# Side-chain swaps in a minibinder for a YdhG-like protein

The starting design is a 94-residue, four-helix minibinder with no well-defined position on its target, a YdhG-like domain-containing protein from Gammaproteobacteria. Every structure here, and every gain, loss or tie, is computed rather than measured.

Target: MQKTPPAANPDAYVAALDGWQRAQVVKLRKAVRGAAELEEVVKWGHLVYFSDGPVLLIRAEPARVLFGFWRGKRLGAIEPRLKPGGQYELATMELREDTVISPAKASELVREAVALNRSLGNPAVPAKKTAAGKALAKKPAAKKTTTKSKTP

Starting binder: GLAELYEELEELQFDFFMIDSPEELRRVKRRFLRLARRVIRELRREGSEYAEVFERYYRAIRRERRIKETVELMFDFLREFREVVEELEAEAAQ

Folding the sequences together gives this model.
Amino acid sequence: MQKTPPAANPDAYVAALDGWQRAQVVKLRKAVRGAAELEEVVKWGHLVYFSDGPVLLIRAEPARVLFGFWRGKRLGAIEPRLKPGGQYELATMELREDTVISPAKASELVREAVALNRSLGNPAVPAKKTAAGKALAKKPAAKKTTTKSKTP
Amino acid sequence: GLAELYEELEELQFDFFMIDSPEELRRVKRRFLRLARRVIRELRREGSEYAEVFERYYRAIRRERRIKETVELMFDFLREFREVVEELEAEAAQ
């Protein structure tokens, strides 16, 4: 009924792709991995890259490949096809079957995004946690250790 | 079970980053809250007081209309939920 679980690692993610989406992902991945020292993982069902927080993602979809940057709003001078939108400073470039982005351009985007994380910190979530989130998370004292009844 | 619910919520996380309008927020939040309600129900069935924690998140998220604040709360829900799932799985593995 549901499809298989997310890929266990980046190589498995890419190996499970086919068609023009795999070709685009392979090209982007090569440029990304060559541009900087990044932690490459499969997260949220696609490729995500970390350096001082999340930097960028590569996501294959049936009709497009997304190349997105958590600080993409600051990268428009390098690649004007990055569309600001979504949350925080996220901006994404949509790749279709015949979309071209040079490896040099992709590498420049990555290096600048890494530098931005280094200078500005984690782009997705502030370093501090919200007081509201922490207050909501507070659990009452653990009062059960079994499945026996518990009444207020 | 709870592990499957966590996986469904985890897959939805990417859509949090992509929300760009009140209508998109409503669609993603609706799917999130549906899964969150199932989390709460399962925890109550087990008699876990964690159910009240996630009930508070549920109400805060349902009530919040601002995109950024809703997204932050949904992420906080998931972080907390992952820890609870790991804890409960360790107990149940016995």
């Amino acid at each position: 009924m549901q499809k298989t679980p997310p890929a266990a690692n980046p190589d498995a993610y890419v190996a499970a792709l086919d068609g023009w989406q795999r070709a685009q992902v392979v090209k982007l991945r090569k440029a990304v991995r060559g541009a900087a020292e990044l932690e490459e993982v499969v997260k949220w069902g696609h490729l995500v890259y970390f350096s001082d927080g999340p930097v960028l993602l590569i996501r294959a979809e049936p009709a497009r490949v997304l190349f997105g940057f958590w600080r993409g709003k600051r990268l428009g001078a390098i690649e004007p096809r990055l569309k600001p939108g979504g949350q925080y400073e996220l901006a994404t470039m949509e790749l279709r079957e015949d979309t071209v982005i040079s490896p040099a351009k992709a590498s420049e985007l990555v290096r600048e995004a890494v530098a931005l994380n280094r200078s500005l910190g984690n782009p997705a979530v502030p370093a501090k946690k919200t007081a509201a989130g922490k207050a909501l998370a507070k659990k009452p004292a653990a009062k059960k250790t079994t499945t026996k009844s518990k009444t207020p | 079970g709870l592990a499957e619910l966590y996986e469904e919520l985890e897959e939805l996380q990417f859509d949090f980053f992509m929300i760009d309008s009140p209508e998109e927020l409503r669609r993603v939040k609706r799917r999130f809250l549906r899964l969150a309600r199932r989390v709460i129900r399962e925890l109550r069935r087990e008699g876990s007081e964690y159910a009240e924690v996630f009930e508070r998140y549920y109400r805060a998220i349902r009530r919040e209309r601002r995109i950024k604040e809703t997204v932050e709360l949904m992420f906080d829900f998931l972080r907390e939920f992952r820890e609870v799932v790991e804890e409960l799985e360790a107990e149940a593995a016995q």

Each mutant is built on, and compared with, the best design so far, called the template. All swaps are in the binder.

## M18L, V28T, V53L, R79L

These positions, one per helix, have no defined contacts. Would the modelled binder bind better or worse after the swaps?

Neither, it should be similar. It still finds no settled position, and the template stays.

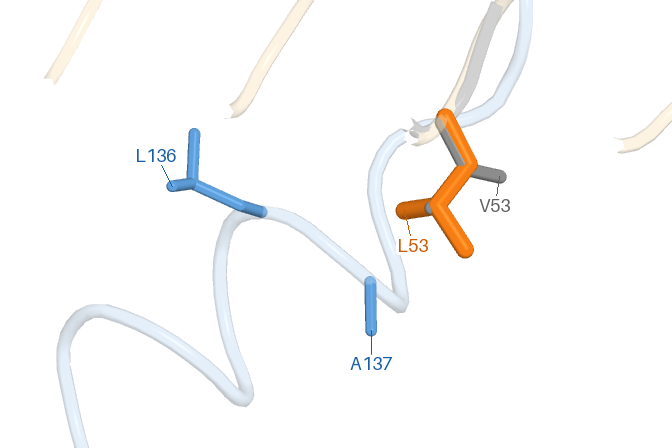
V53L near target L136 and A137, old binder overlaid on the new pose, with old side chains gray, new ones orange and target residues blue. In every panel, a dashed line is a polar contact in that particular model; only those that persist from model to model count as bonds in the text.

## E72F, E80N, E91R

These helix 4 glutamates also lack defined contacts. What's the likely effect of replacing them?

Likely a gain in binding, and this becomes the template. A pose emerges with F72 against target P126, N80 grazing target A137 and R91 making no lasting contact. Aromatic rings stack well on proline, though no single swap can be credited.

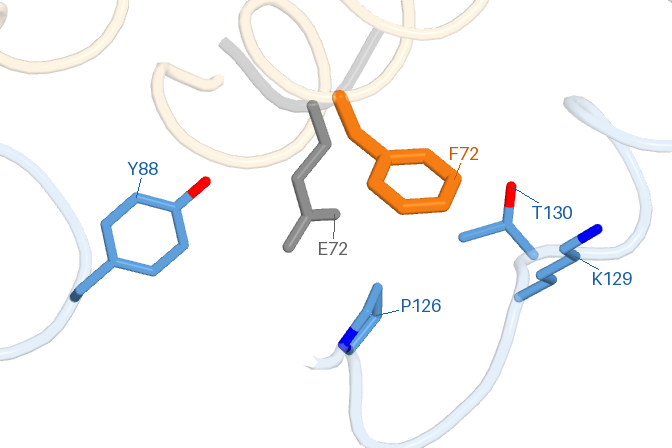
E72F with target Y88, P126, K129 and T130.

## F14Q, F17G

In helix 1, F14 rests on target H46, R59 and L66. F17 meets target W44, W70 and Y88, and hydrogen-bonds backbone to backbone with target Q87. Is predicted binding lost?

Yes, it declines sharply, and the pose becomes uncertain. Removing both rings probably strips away much of the buried surface.

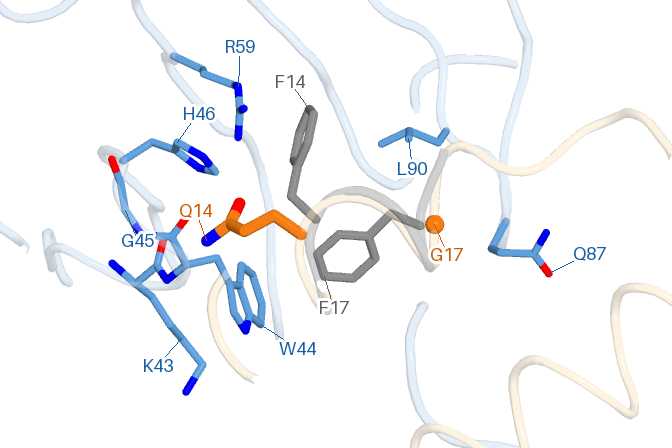
F17G and F14Q, overlaid on the earlier pose, with target W44, H46, R59 and Q87.

## E10S, Y50K, I67D, F72Y

Binder E10, Y50 and F72 lie against target W44, K139 and P126 respectively, while I67 brushes target Q87. Would predicted binding be better or worse?

Worse, apparently, with no reliable pose. A lysine facing target K139 could be repelled, but any of the four may be responsible.

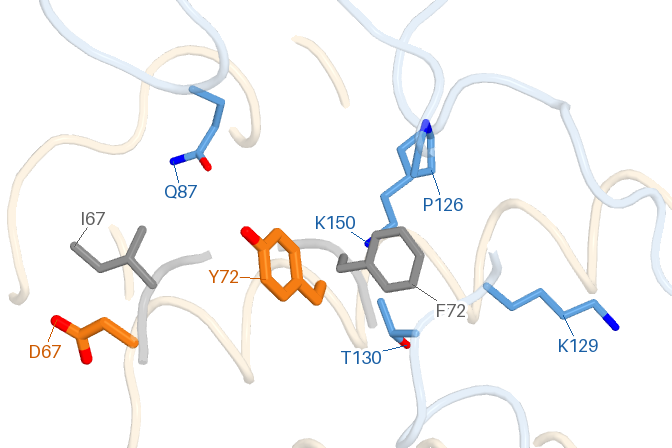
F72Y and I67D with target Q87, P126, K129 and T130.

## E10V, F14L

E10 touches target W44, and F14 covers target H46, R59 and L66. What's the likely effect of two aliphatic replacements?

Likely a large loss in binding, and the pose is undefined. Leucine is hydrophobic but lacks the flat face that suits histidine and arginine. E10V may also contribute.

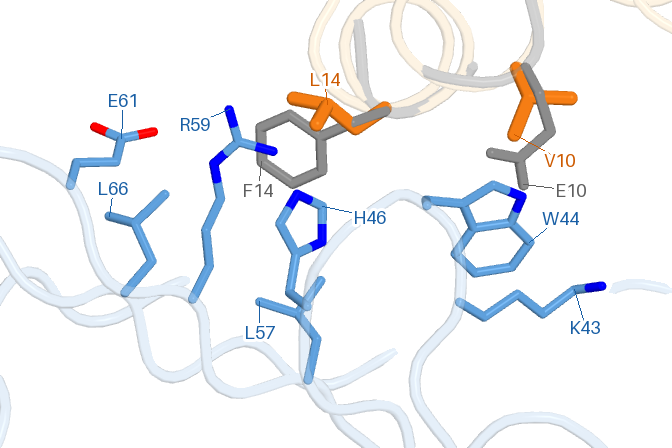
F14L and E10V, overlaid on the earlier pose, with target W44, H46, R59 and L66.

## D20L, A60G, E69Y, E83F

Loop residue D20 sits on target G85 and G86, hydrogen-bonding to the latter's backbone. A60 touches target L136, while E69 and E83 have no regular partner. Is predicted binding lost?

Yes, heavily, along with the pose. Leucine's side chain cannot hydrogen-bond, and glycine may weaken helix 3.

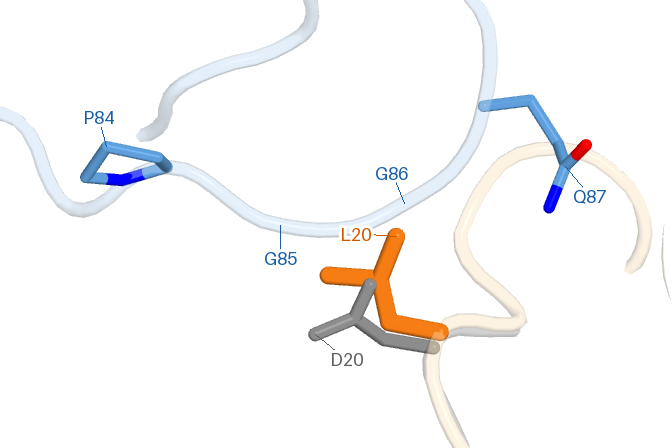
D20L, overlaid on the earlier pose, with target P84, G85, G86 and Q87.

## Q13V, E64I

Q13 leans on target W44, and loop residue E64 has no consistent contact. Would the modelled binder bind better or worse?

Better, making this the template. V13 stays on W44, where a nonpolar group may fit well, and I64 has no partner. Binder M18 and V53 lose their packing on target L90 and K139 respectively, so the contacts leave the gain largely unexplained.

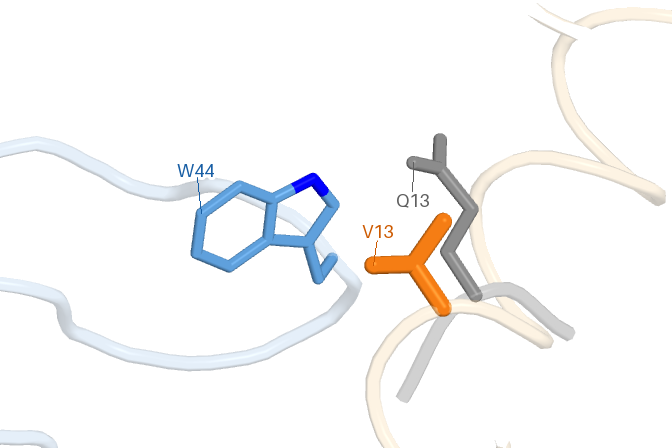
Q13V with target W44.

## F16L, D20L, E49D

F16 grazes target Q87, D20 bonds to target G86, and E49 skims target P140 and A142. What's the likely effect of these swaps?

Likely a steep loss in binding, with no clear pose. D20L recurs here, casting suspicion on the missing hydrogen bond without isolating it.

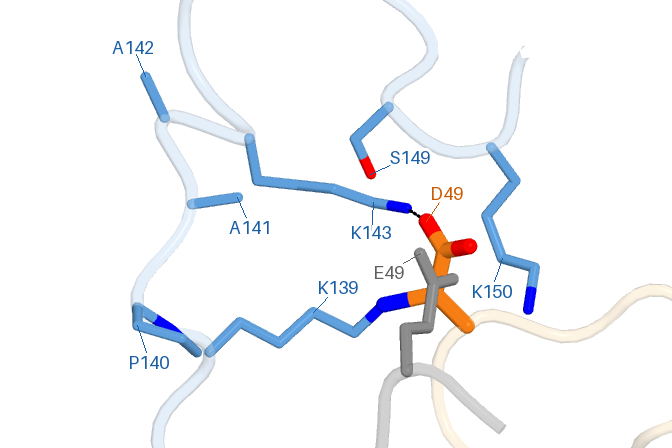
E49D with target K139, P140, A141 and A142.

## E10Q, P22E

E10 lies against target W44, while P22, in helix 2, makes no lasting contact. Is predicted binding lost?

No, it's preserved, and the template stays. Q10 hydrogen-bonds to W44 and E22 has no partner. Glutamine keeps glutamate's length, perhaps why it is tolerated.

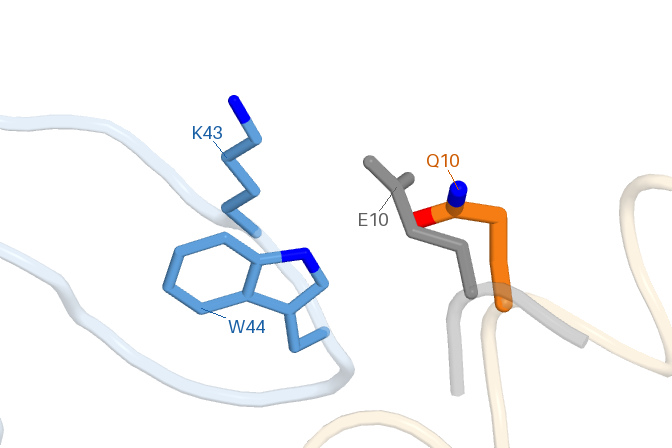
E10Q with target K43 and W44.

## P22E, R79E

P22 has no partner, and R79 in helix 4 holds a positive charge near target K129. Would predicted binding be better or worse?

Better, and both swaps are kept. E22 remains uninvolved, but E79 forms a salt bridge with target K43 and a hydrogen bond with target W44. The pose shifts: F17 gains target L57, F72 gains target Y88 and A124, V13 and F17 leave W44, and D20 stops packing on target G86. Trading repulsion for attraction is a plausible cause, although R79E is never tried alone.

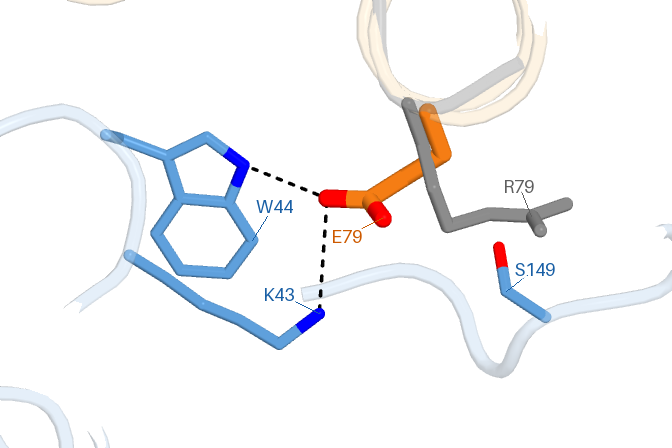
R79E, old binder overlaid on the new pose, with target K43, W44 and S149.

## E11D, M18F

E11 has no stable contact, and M18 lightly touches target L66, G85, G86, L90 and T92. What's the likely effect of these helix 1 swaps?

Likely a large loss in binding, with the pose unresolved. A rigid ring may fit less easily than flexible methionine, and aspartate is a poorer helix former than glutamate.

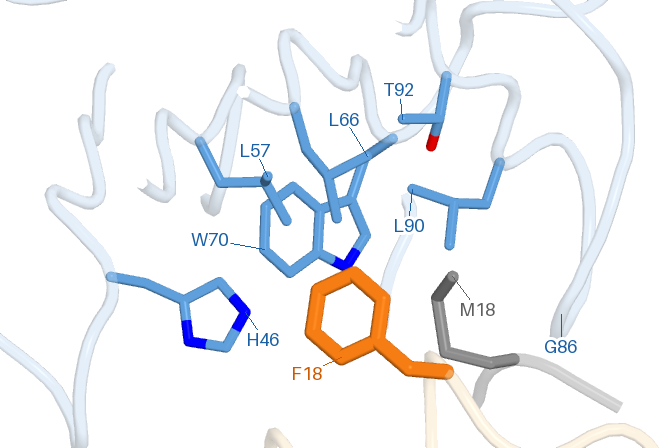
M18F with target L66, G86, L90 and T92.

## E10Q, E42R, Y50D, R66Q

E10 rests on target W44 and Y50, in helix 3, on target K139. E42 and R66 lack regular partners. Is predicted binding lost?

No, it's gained, and all four enter the template. Q10 stays on W44, R42 and Q66 remain uninvolved, and D50 nestles against target K143, hydrogen-bonding to its backbone. The pose shifts, bringing I64 onto target A132 and letting E69 bond to the backbone of target A131 and A132. An acid may suit this lysine-rich stretch, but the swaps cannot be separated.

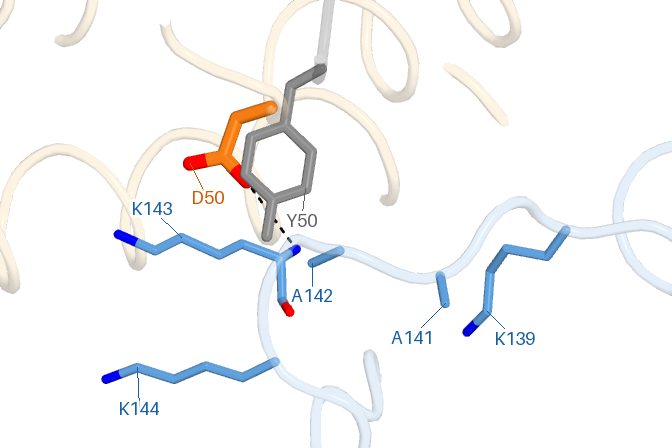
Y50D with target K139, A142, K143 and K144.

## F14M, F72E

F14 covers target H46, R59 and L66, while F72 nestles among target Y88, A124, V125, P126 and A132. Would predicted binding be better or worse?

Much worse, apparently. In a different pose, M14 meets target L57, G68, F69, W70 and L90, and its backbone bonds to W70. E72 only grazes target W44. A charge probably suits the ring's mostly nonpolar site poorly.

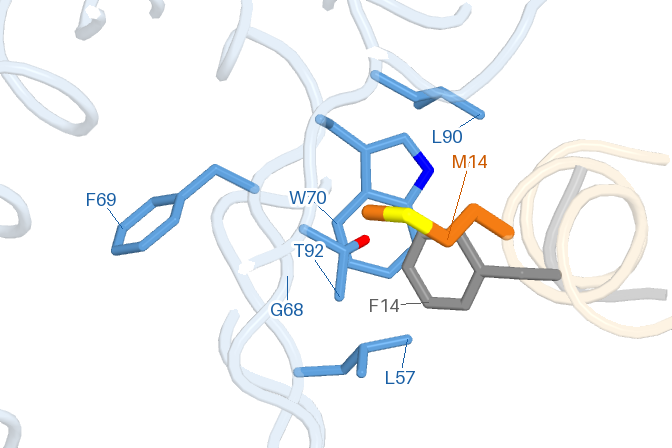
F14M, old binder overlaid on the new pose, with target L57, F69, W70 and L90.

## F16R, F75W

F16 lies on target Q87 and F75 on target W44. What's the likely effect of replacing both?

Likely a major loss in binding, leaving no dependable pose. Tryptophan may be too bulky, or arginine unwelcome on this positively charged target.

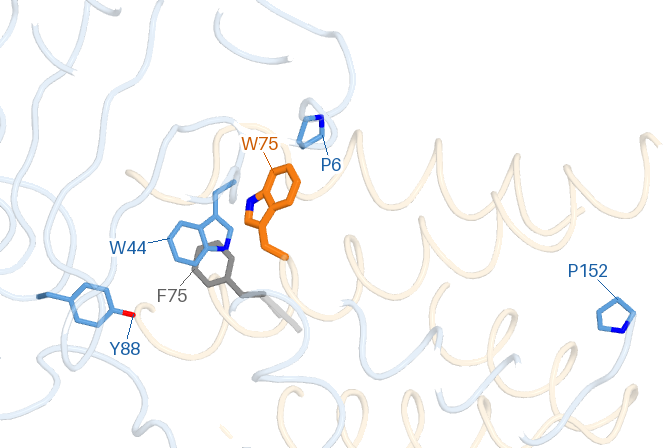
F75W with target P6, W44 and Y88.

## D50P, R56Q, A60E, L78F

D50 bonds to target K143, R56 rests on target P140, A60 brushes target A135, and L78 meets target W44. Is predicted binding lost?

Yes, it falls steeply. P50 merely skims target A142, while Q56, E60 and F78 touch target L136, A132 and W44 respectively. The pose shifts, returning V13 and F17 to W44 but separating E11 from its salt-bridge partner, target R59, F16 from target Q87 and F17 from target L57. Proline's lost hydrogen bond may be part of the cost.

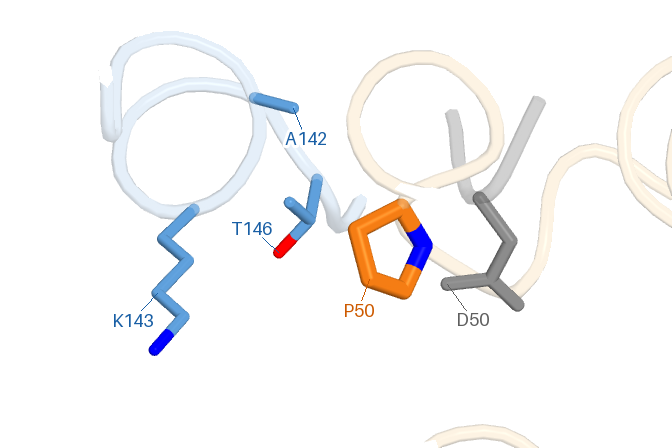
D50P with target A142, K143 and T146.

## F14Q, M18F, I19M, E87D

F14 covers target H46, R59 and L66, and M18 sits on target L90 and T92. I19's backbone bonds to target Q87, and binder E87 grazes target K144. Would predicted binding be better or worse?

Far worse, apparently. Q14 keeps H46 and hydrogen-bonds to R59 but leaves L66. F18 adds target L57 and L66, M19 keeps the backbone bond, and D87 brushes target T145 and T147. The new contacts may not repay the loss of F14's ring and of E11's salt bridge, which also breaks.

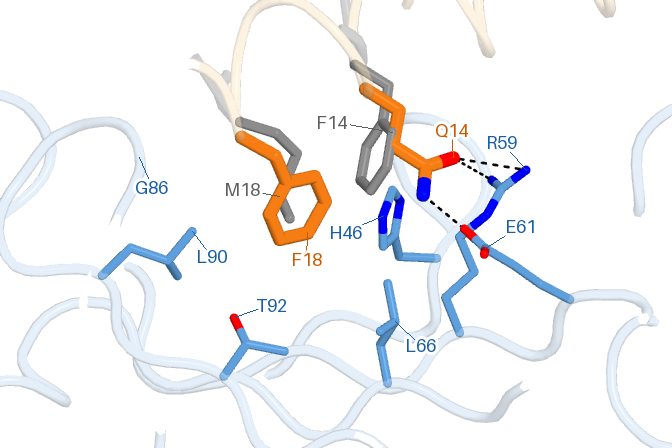
M18F and F14Q with target H46, R59, L66 and L90.

## V71R, D76E

In helix 4, V71 fits against target Q87 and Y88, and D76 against target L136. What's the likely effect of lengthening both?

Likely a large loss in binding, with no settled pose. Either could crowd the interface, and arginine also puts a charge where valine packed.

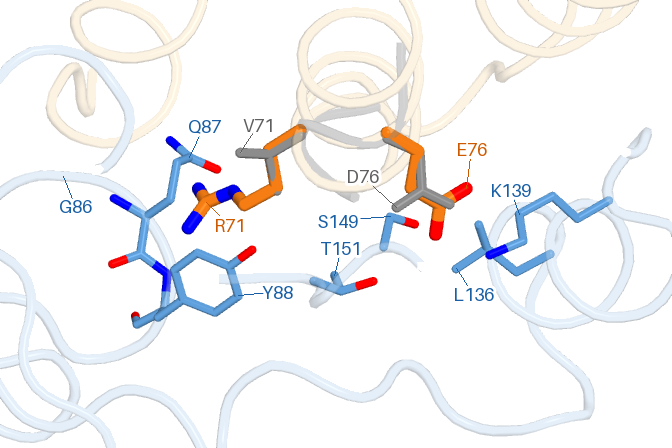
D76E and V71R, overlaid on the earlier pose, with target Q87, Y88 and L136.

## The resulting design

The best design carries E10Q, Q13V, P22E, E42R, Y50D, E64I, R66Q, E72F, R79E, E80N and E91R. It is predicted to bind far better than the start, with a well-defined interface.

Final binder: GLAELYEELQELVFDFFMIDSEEELRRVKRRFLRLARRVIRRLRREGSEDAEVFERYYRAIRRIRQIKETVFLMFDFLENFREVVEELEARAAQ

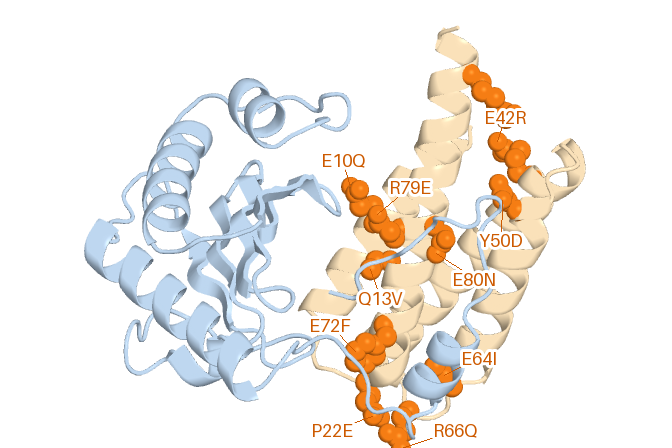
The final complex, target pale blue and binder pale orange, with side chains that differ from the start as orange spheres.

## What this target wants

The predictions favor a nonpolar center on helices 1 and 4. Binder F14 covers target H46, R59 and L66, F17 meets target L57, W70, Y88 and L90, and flexible M18 lies alongside. F72 fills the site between target Y88 and P126, next to compact V71, while F75 and L78 rest on target W44.

Around this center, they favor acids: binder E7, E11 and E79 pair with target K3, R59 and K43 respectively, and D20, D50 and E69 hydrogen-bond to the target's backbone.

They disfavor replacing the interface phenylalanines, removing the acid at 20 or 50, and adding bulk at 18 or 71. Because these swaps always come in groups, the firmest warnings are the repeated ones, against changing F14 and against D20L and M18F.